Side-chain changes in a minibinder against a Flavobacteriaceae thioredoxin

The target, a thioredoxin from Flavobacteriaceae, has the sequence MYQKLLILIIFFSSTCLGFSQEKSTDELTELVEWVYNVDEGIKLGEKADKDVIIYFGMKKCVPCRFIKKYAFVTEEFKEYSKKFVMVKIYDDLDKENTENQEYVKKYREIYGIESVPTMVLLKRNGEQDSFFTYVRKPDDLINQIEEYYN

The starting design, a helical minibinder of 77 residues, has the sequence MPLIEKVRRLVRALRERGMLEAYRELRRVLEEAERMEREINGENEREQKRRIRRMLQRALRRVFRRFPQAIDLYMDV

Backbone model:
């Protein structure tokens, strides 16, 4: 039930209608099943016994566009990402969107985010790691994540 | 490729390209990471390896913030 509903939401919008913060000029659709709230993502990971990845991205971020192009829009990464609960924290650079600006600032402080794009890996055993993510070709992101399981 | 090996390759590439400030900063951290790796023991091996990875990642993020040109080299090694 929920998986079929989430698939439909991903094709038109994420888990809520009017998901517009992921729009791009070339209209590419991300295939990753994103959660947009950190606490919700952690709770889902506990329920499903899945590690959590928190992606910190930003509007007008060139490396972020490469990650989208080479990972987030691909079937290969979609299938790989099912191993995790995938959480997105995205700075839309809109100062009038004060709720989002405060949310981004809060979680960047909590996880010590110095630059974007950055992934934070929260493992079921309590380990927490983060790494700078820069993708130039398919499989780069999968390989980076796998180094933490290796 | 293990992270420490990728960092080792980046350190070499930075030197070859003459990016000496980035080279020196990352080399220093790599040398400490290699020392820590040689001292790993079986009872805390996972945590010791995790500590090394965290140290290397903090250094990489600092280097990339200060020297953005190093990012492309990192992705190529």
């Amino acid at each position: 039930m929920y998986q079929k509903l989430l698939i439909l939401i991903i094709f038109f919008s994420s888990t809520c209608l009017g998901f517009s913060q992921e729009k791009s000029t070339d209209e590419l659709t991300e295939l990753v099943e994103w959660v947009y709230n950190v606490d919700e993502g952690i709770k889902l990971g506990e329920k499903a016994d899945k590690d959590v990845i928190i992606y910190f991205g930003m509007k007008k971020c060139v490396p972020c566009r490469f990650i989208k192009k080479y990972a987030f829009v691909t079937e290969e990464f979609k299938e790989y990402s099912k191993k995790f609960v995938m959480v997105k924290i995205y700075d839309d650079l809109d100062k009038e969107n004060t709720e989002n600006q405060e949310y981004v600032k809060k979680y960047r402080e909590i996880y010590g985010i110095e630059s974007v794009p950055t992934m934070v890996l929260l493992k079921r055993n309590g380990e927490q790691d983060s790494f700078f993510t820069y993708v130039r070709k398919p499989d780069d992101l999968i390989n980076q994540i796998e180094e933490y399981y290796n | 490729m293990p992270l420490i090996e990728k960092v080792r390759r980046l350190v070499r590439a930075l030197r070859e390209r003459g990016m000496l400030e980035a080279y020196r900063e990352l080399r220093r951290v790599l040398e400490e990471a290699e020392r820590m790796e040689r001292e790993i023991n079986g009872e805390n091996e996972r945590e010791q390896k995790r500590r090394i990875r965290r140290m290397l990642q903090r250094a990489l993020r600092r280097v990339f913030r200060r020297f953005p040109q190093a990012i492309d080299l990192y992705m190529d090694v």

The target site includes strand residues from Lys123 to Phe132, a loop bearing Tyr134 and Arg136, and a helix bearing Asn143, Gln144, Glu147 and Tyr148. All structures and effects on binding described here are computed, and none has been tested by experiment. Each trial is made from, and compared with, the best design so far.

The first trial changes the binder's arginine 46 to isoleucine, in helix 3. The starting design cannot be placed reliably on the target, so the arginine has no known partner. With this mutation, the predicted verdict is weaker binding. The variant's placement is just as uncertain, leaving no contacts to explain the result, and the starting design stays.

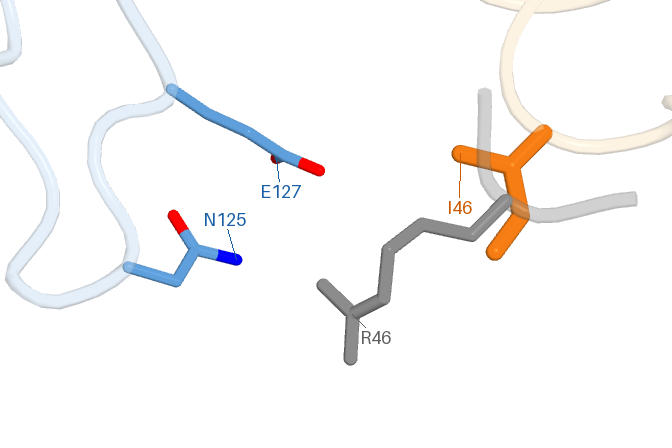
Arginine 46 to isoleucine near Asn125 and Glu127, with the old side chain gray, the new one orange and target residues blue. Each close-up shows one of several predicted models, with close polar atoms joined by dashes; some don't hold up in repeat predictions, and the text doesn't count them.

The second trial changes leucine 3 to aspartate in helix 1, again with no dependable contacts to begin from. The variant is predicted to bind less strongly and is set aside. It too finds no settled position, so the cost of trading a hydrophobic side chain for an acid cannot be traced to a partner.

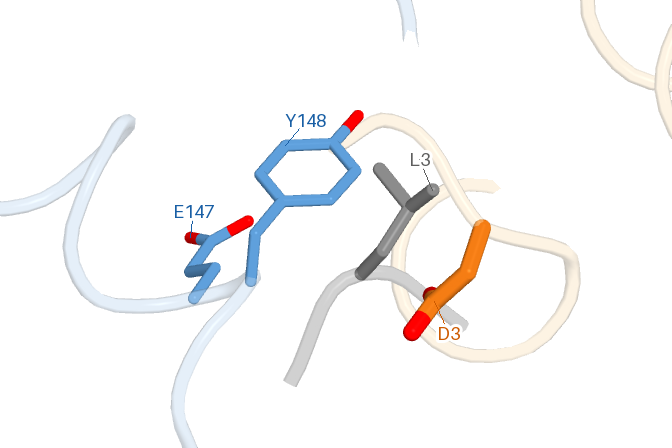
Leucine 3 to aspartate, with target Glu147 and Tyr148.

The third trial changes arginine 53 to leucine in helix 3, where the arginine's contacts are likewise undefined. In this model, the mutation appears to leave the binder far better at binding the target, and it is kept. The complex now has a credible arrangement, with Leu53 against the target's Glu147 and Tyr148. Leucine plausibly suits the aromatic ring and the nonpolar part of the glutamate, covering them without burying a charge of its own.

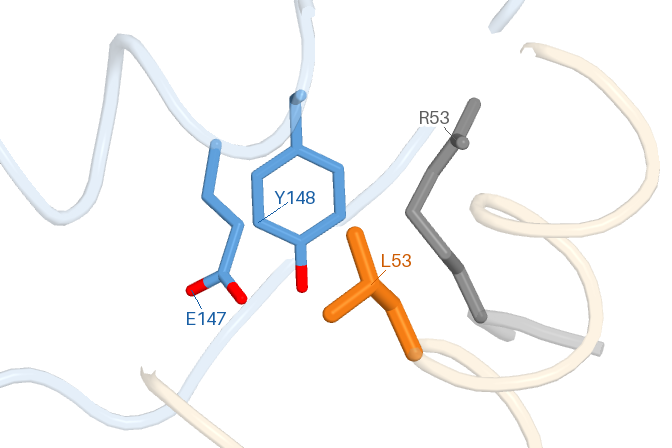
Arginine 53 to leucine, with target Glu147 and Tyr148.

The fourth trial changes glutamate 45 to alanine, at a helix 3 position with no lasting target contact. Following the mutation, the complex shows about the same predicted binding, and the glutamate is retained. Alanine also makes no lasting contact, which may explain the indifference. Elsewhere, binder Arg54 loses a salt bridge to target Asp129 and binder Met75 leaves target Phe66, at no evident cost.

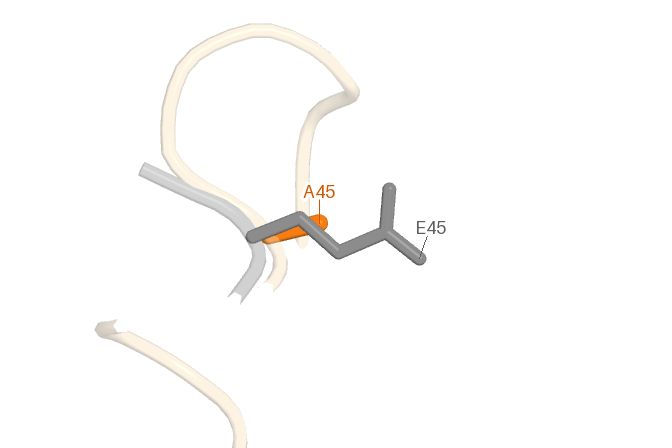
Glutamate 45 to alanine, with no target residue near enough to be drawn.

The fifth trial changes methionine 1 to aspartate at the binder's amino terminus, which only grazes target Glu147. With aspartate here, the predicted verdict is a large impairment, and the mutation is dropped. Asp1 just brushes target Asn143, and the binder's Pro2 no longer rests on Glu147. Repulsion from that glutamate may displace the terminus, although such light contacts hardly account for so large an effect.

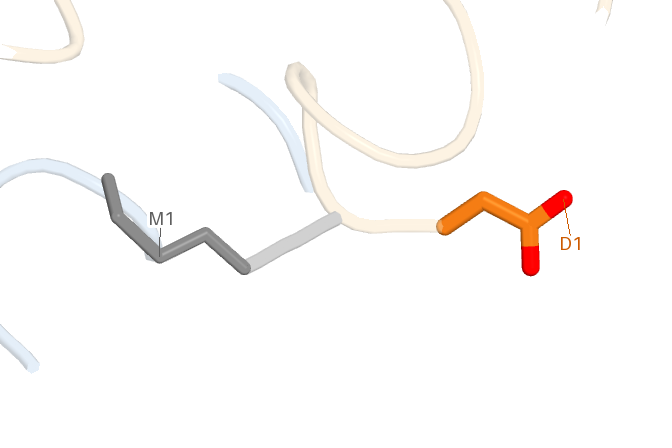
Methionine 1 to aspartate, with the old binder overlaid on the new pose and no target residue near enough to be drawn.

The sixth trial changes lysine 6 to leucine in helix 1, where the lysine lies against target Tyr134. The variant is expected to bind less strongly and is not kept. Leu6 only skims target Arg136, and the binder shifts. Its Gln57, Leu60 and Arg61 gain contact with target Phe132, while its Pro2, Tyr74 and Met75 lose their packing on target Glu147, Phe132 and Pro63, respectively. The exchange apparently costs more than it returns.

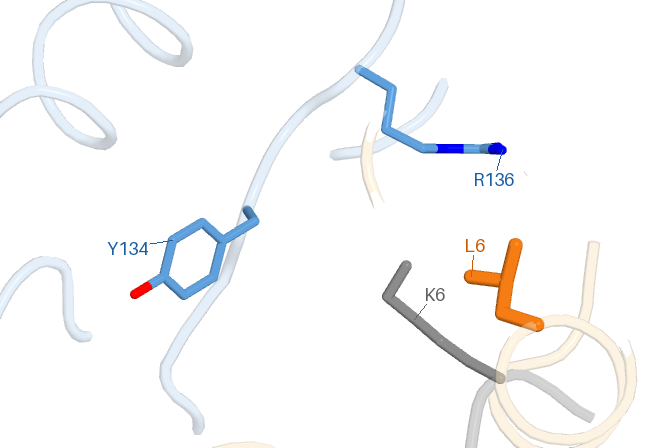
Lysine 6 to leucine, with target Tyr134 and Arg136.

The seventh trial changes leucine 3 to methionine. In the best design so far, this leucine's backbone hydrogen-bonds to target Glu147. In the model, methionine appears to leave the binder better at binding, and it is carried forward alongside Leu53. The backbone bond persists, and binder Gln57, Leu60 and Arg61 settle on target Phe132. The binder's Lys6 and Tyr74 leave target Tyr134 and Phe132, and its Glu47 is no longer close to the like-charged target Glu127. Flexible methionine may permit better seating, but the Phe132 contacts cannot be the whole reason, since the sixth trial also gains them.

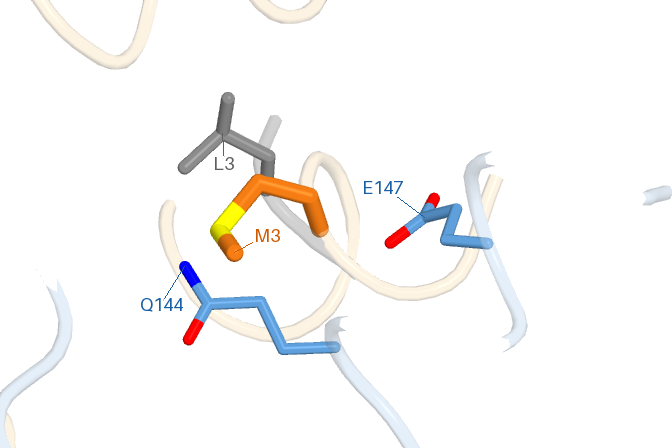
Leucine 3 to methionine, with target Gln144 and Glu147.

The eighth trial changes proline 2 to glutamate at the start of helix 1, where the proline rests on target Glu147. Following the mutation, the complex shows impaired binding in the prediction, so proline stays. Glu2 lies against target Asn143, and its backbone hydrogen-bonds to Glu147. Placing another negative charge near this acidic target helix may outweigh the new bond.

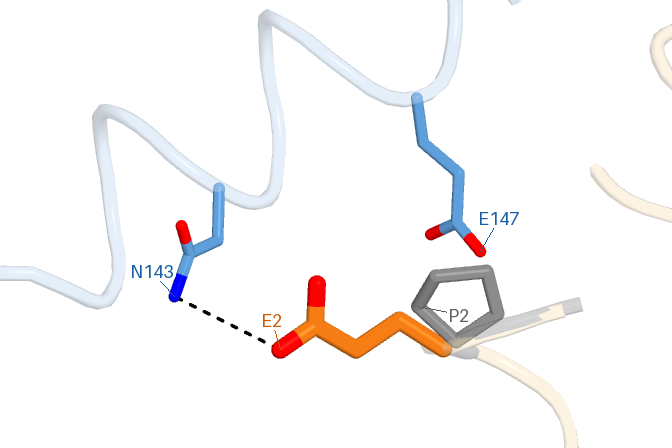
Proline 2 to glutamate, with target Asn143 and Glu147.

The ninth trial combines arginine 46 to leucine with arginine 61 to isoleucine, both in helix 3. Arg46 forms a salt bridge with target Glu127, though close to the positive target Lys123, and Arg61 lies on target Phe132. For the pair, the predicted verdict is impairment, and neither is kept. Leu46 reaches target Tyr149 and Asn150, and Ile61 stays on Phe132, but binder Gln57 and Leu60 come off that ring. Binder Arg50 loses its hydrogen bond to the backbone of target Gln128 and nears Lys123. Lost polar contacts may matter, but the mutations' effects cannot be separated.

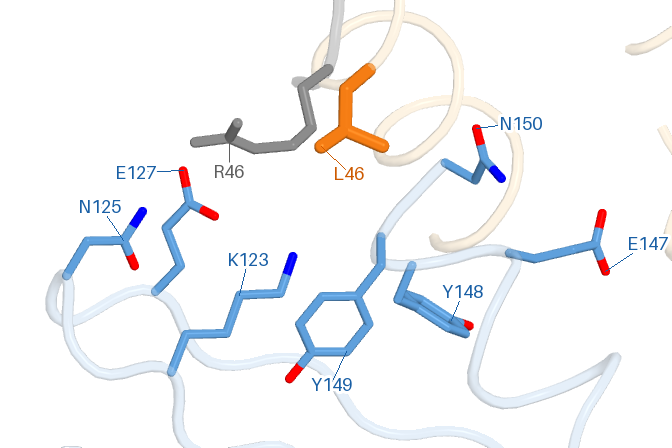
Arginine 46 to leucine, with target residues including Lys123, Glu127, Tyr149 and Asn150.

The tenth trial changes methionine 3 to threonine, at the position whose backbone bonds to target Glu147. The variant is predicted to bind far less strongly and is discarded. It can no longer be placed with confidence. Threonine is short, polar and branched near the backbone, and may support this helix end poorly. The results with aspartate, leucine and methionine also fit a preference for a long nonpolar side chain.

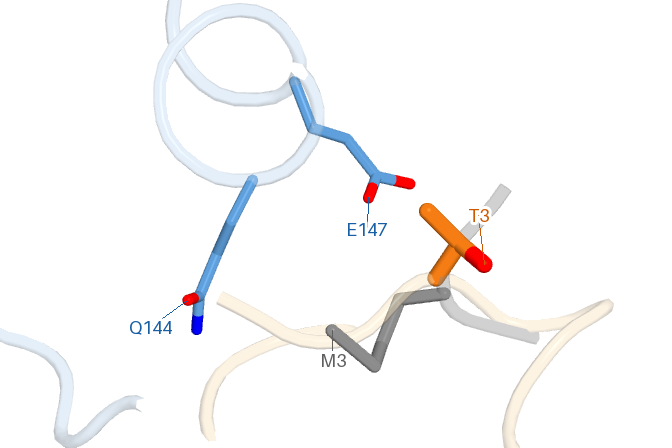
Methionine 3 to threonine, overlaid on the earlier design's pose, with target Gln144 and Glu147.

The eleventh trial combines arginine 46 to asparagine with leucine 53 to isoleucine. Arg46 pairs with target Glu127, and Leu53 covers target Glu147 and Tyr148. In this model, the mutations appear to leave the binder far worse at binding, and both are dropped. The binder moves: Asn46 hydrogen-bonds to the backbone of target Gly126 and Gln128, and Ile53 sits on target Ser130. Binder Lys49 gains a salt bridge to target Asp129, but binder Pro2 and Met3 let go of Glu147. Losing that hold on the target helix is a plausible cause, though either mutation could be responsible.

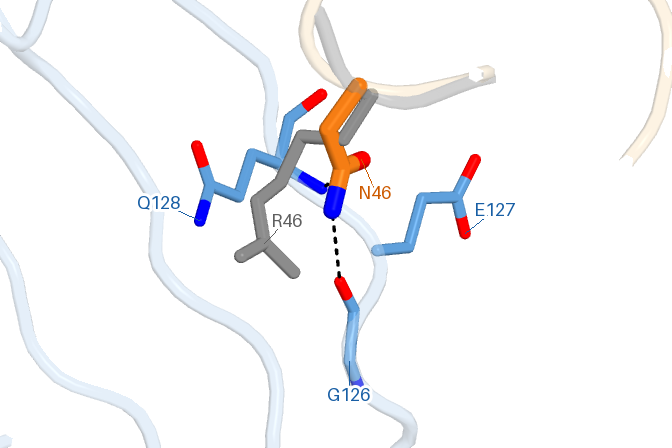
Arginine 46 to asparagine, with the old binder overlaid on the new pose, near target Gly126, Glu127 and Gln128.

The twelfth trial changes arginine 50 to lysine in helix 3. The arginine lies against the target's Glu127 and Asp129, forms a salt bridge with Asp129 and hydrogen-bonds to the Gln128 backbone. Following the mutation, the modeled complex shows impaired binding, and arginine stays. Lys50 forms salt bridges with both acids, but lacks the packing and the backbone bond and sits near target Lys123. Charge alone seems insufficient, with arginine's flat guanidinium group offering more surface and more hydrogen-bond donors.

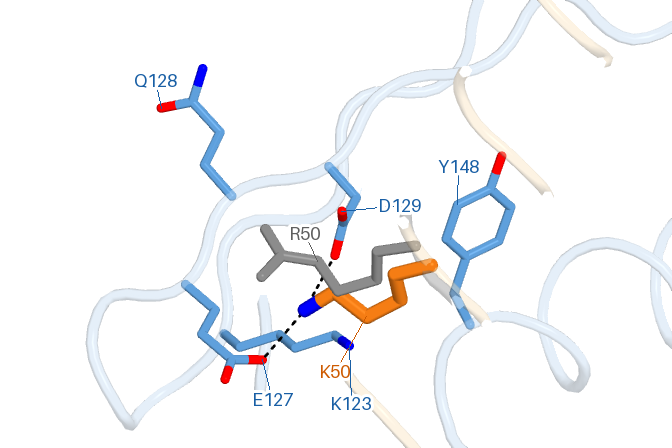
Arginine 50 to lysine, with target Lys123, Glu127, Gln128 and Asp129.

The thirteenth trial changes leucine 53 to phenylalanine, at the position covering target Glu147 and Tyr148. With phenylalanine, the predicted verdict is a large impairment, so leucine remains. The ring touches the target's Phe131, Gln144 and Glu147 but not Tyr148. Binder Arg50 moves toward target Tyr148 and Lys123, giving up its packing on the acids and its bond to the Gln128 backbone. The ring is probably too bulky to fit without disturbing this neighbor.

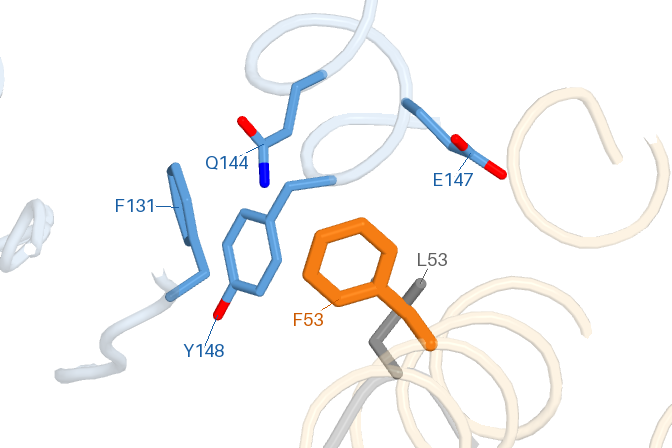
Leucine 53 to phenylalanine, with target Phe131, Gln144, Glu147 and Tyr148.

The fourteenth trial combines proline 2 to tyrosine with aspartate 72 to glutamate, the latter in helix 4. Pro2 rests on target Glu147, and Asp72 forms a salt bridge with target Arg136. The variant is predicted to bind more strongly, and both mutations are kept. Tyr2 lies across target Asn143 and Gln144 and bonds through its backbone to Glu147, while Glu72 preserves the salt bridge. Binder Met1 and Met3 now pack on Glu147, with Met3 also reaching Gln144, though binder Arg50 no longer packs on target Asp129. Fuller coverage of the target helix may explain the gain, but neither mutation is tested alone.

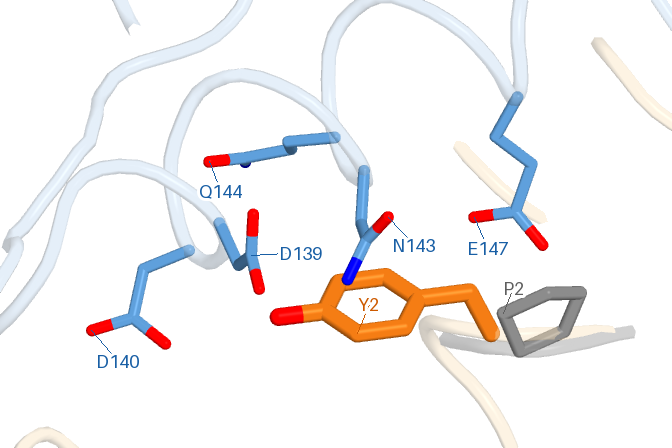
Proline 2 to tyrosine, with target residues including Asn143, Gln144 and Glu147.

The fifteenth trial changes leucine 60 to tyrosine in helix 3, where the leucine touches target Phe132. In this model, tyrosine appears to leave the binder worse at binding, and it is not adopted. Tyr60 still meets Phe132, and binder Gln57 gains a hydrogen bond to the backbone of target Ser130. These contacts do not explain the decline.

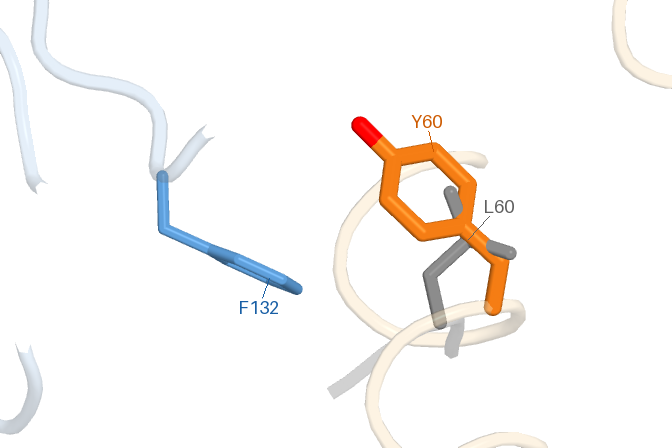
Leucine 60 to tyrosine, with target Phe132.

The sixteenth trial combines arginine 46 to tyrosine with glutamine 57 to leucine, both in helix 3. Arg46 pairs with target Glu127, while Gln57 lies on target Phe131 and Phe132 and hydrogen-bonds to the Phe132 backbone. Following the mutations, the complex shows weaker predicted binding, and both are dropped. Tyr46 hydrogen-bonds to the target's Lys123, Glu127 and Tyr148 backbone, and Leu57 keeps the aromatic contacts but cannot make glutamine's bond. Binder Arg50 also stops packing on Glu127. The lost salt bridge, the lost hydrogen bond or both may outweigh the new contacts.

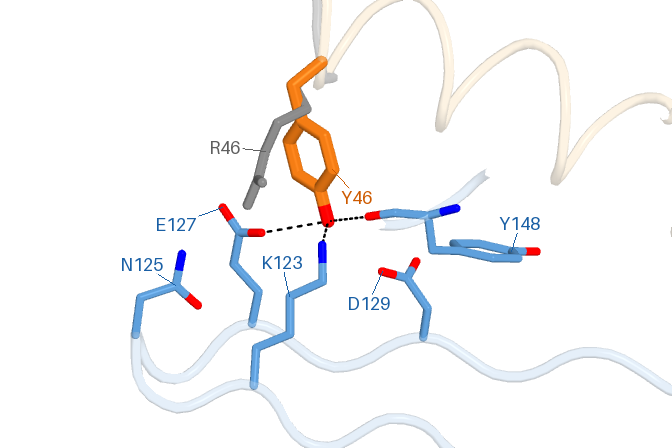
Arginine 46 to tyrosine, with target residues including Lys123, Glu127 and Tyr148.

The best design overall comes from the fourteenth trial and carries Tyr2, Met3, Leu53 and Glu72. It has a confidently modeled interface and is predicted to bind far better than the starting design. Its sequence is MYMIEKVRRLVRALRERGMLEAYRELRRVLEEAERMEREINGENEREQKRRILRMLQRALRRVFRRFPQAIELYMDV

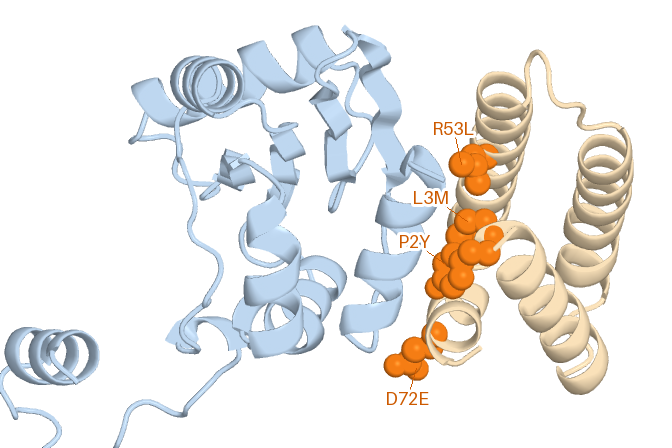
The final complex, with the target pale blue, the binder pale orange and side chains that differ from the start as orange spheres.

Against this target, the predictions favor uncharged cover for the helix around Glu147 and Tyr148. Binder position 53 does best with leucine, well ahead of charged arginine or bulky phenylalanine. At the amino terminus, the favored arrangement has methionines at positions 1 and 3 and tyrosine at position 2, with backbone hydrogen bonds to target Glu147. Acids at these positions, and threonine at position 3, are best avoided.

At the target's acidic strand, the predictions favor arginine over lysine at binder position 50. Every variant lacking the binder's Arg46 also fares worse, although most carry a second mutation. Around target Phe132, the favored design keeps leucine rather than tyrosine at position 60, together with its own Gln57, which offers both packing and a hydrogen bond, and Arg61, which also pairs with target Glu114. The binder's Phe64, Ile71, Tyr74 and Met75 cover target Tyr134, and its Glu72 and Asp76 pair with target Arg136, though the trials do not establish their individual worth. Throughout, the predictions favor side chains that fit without dislodging their neighbors, and added hydrophobicity or extra contacts alone do not ensure a gain.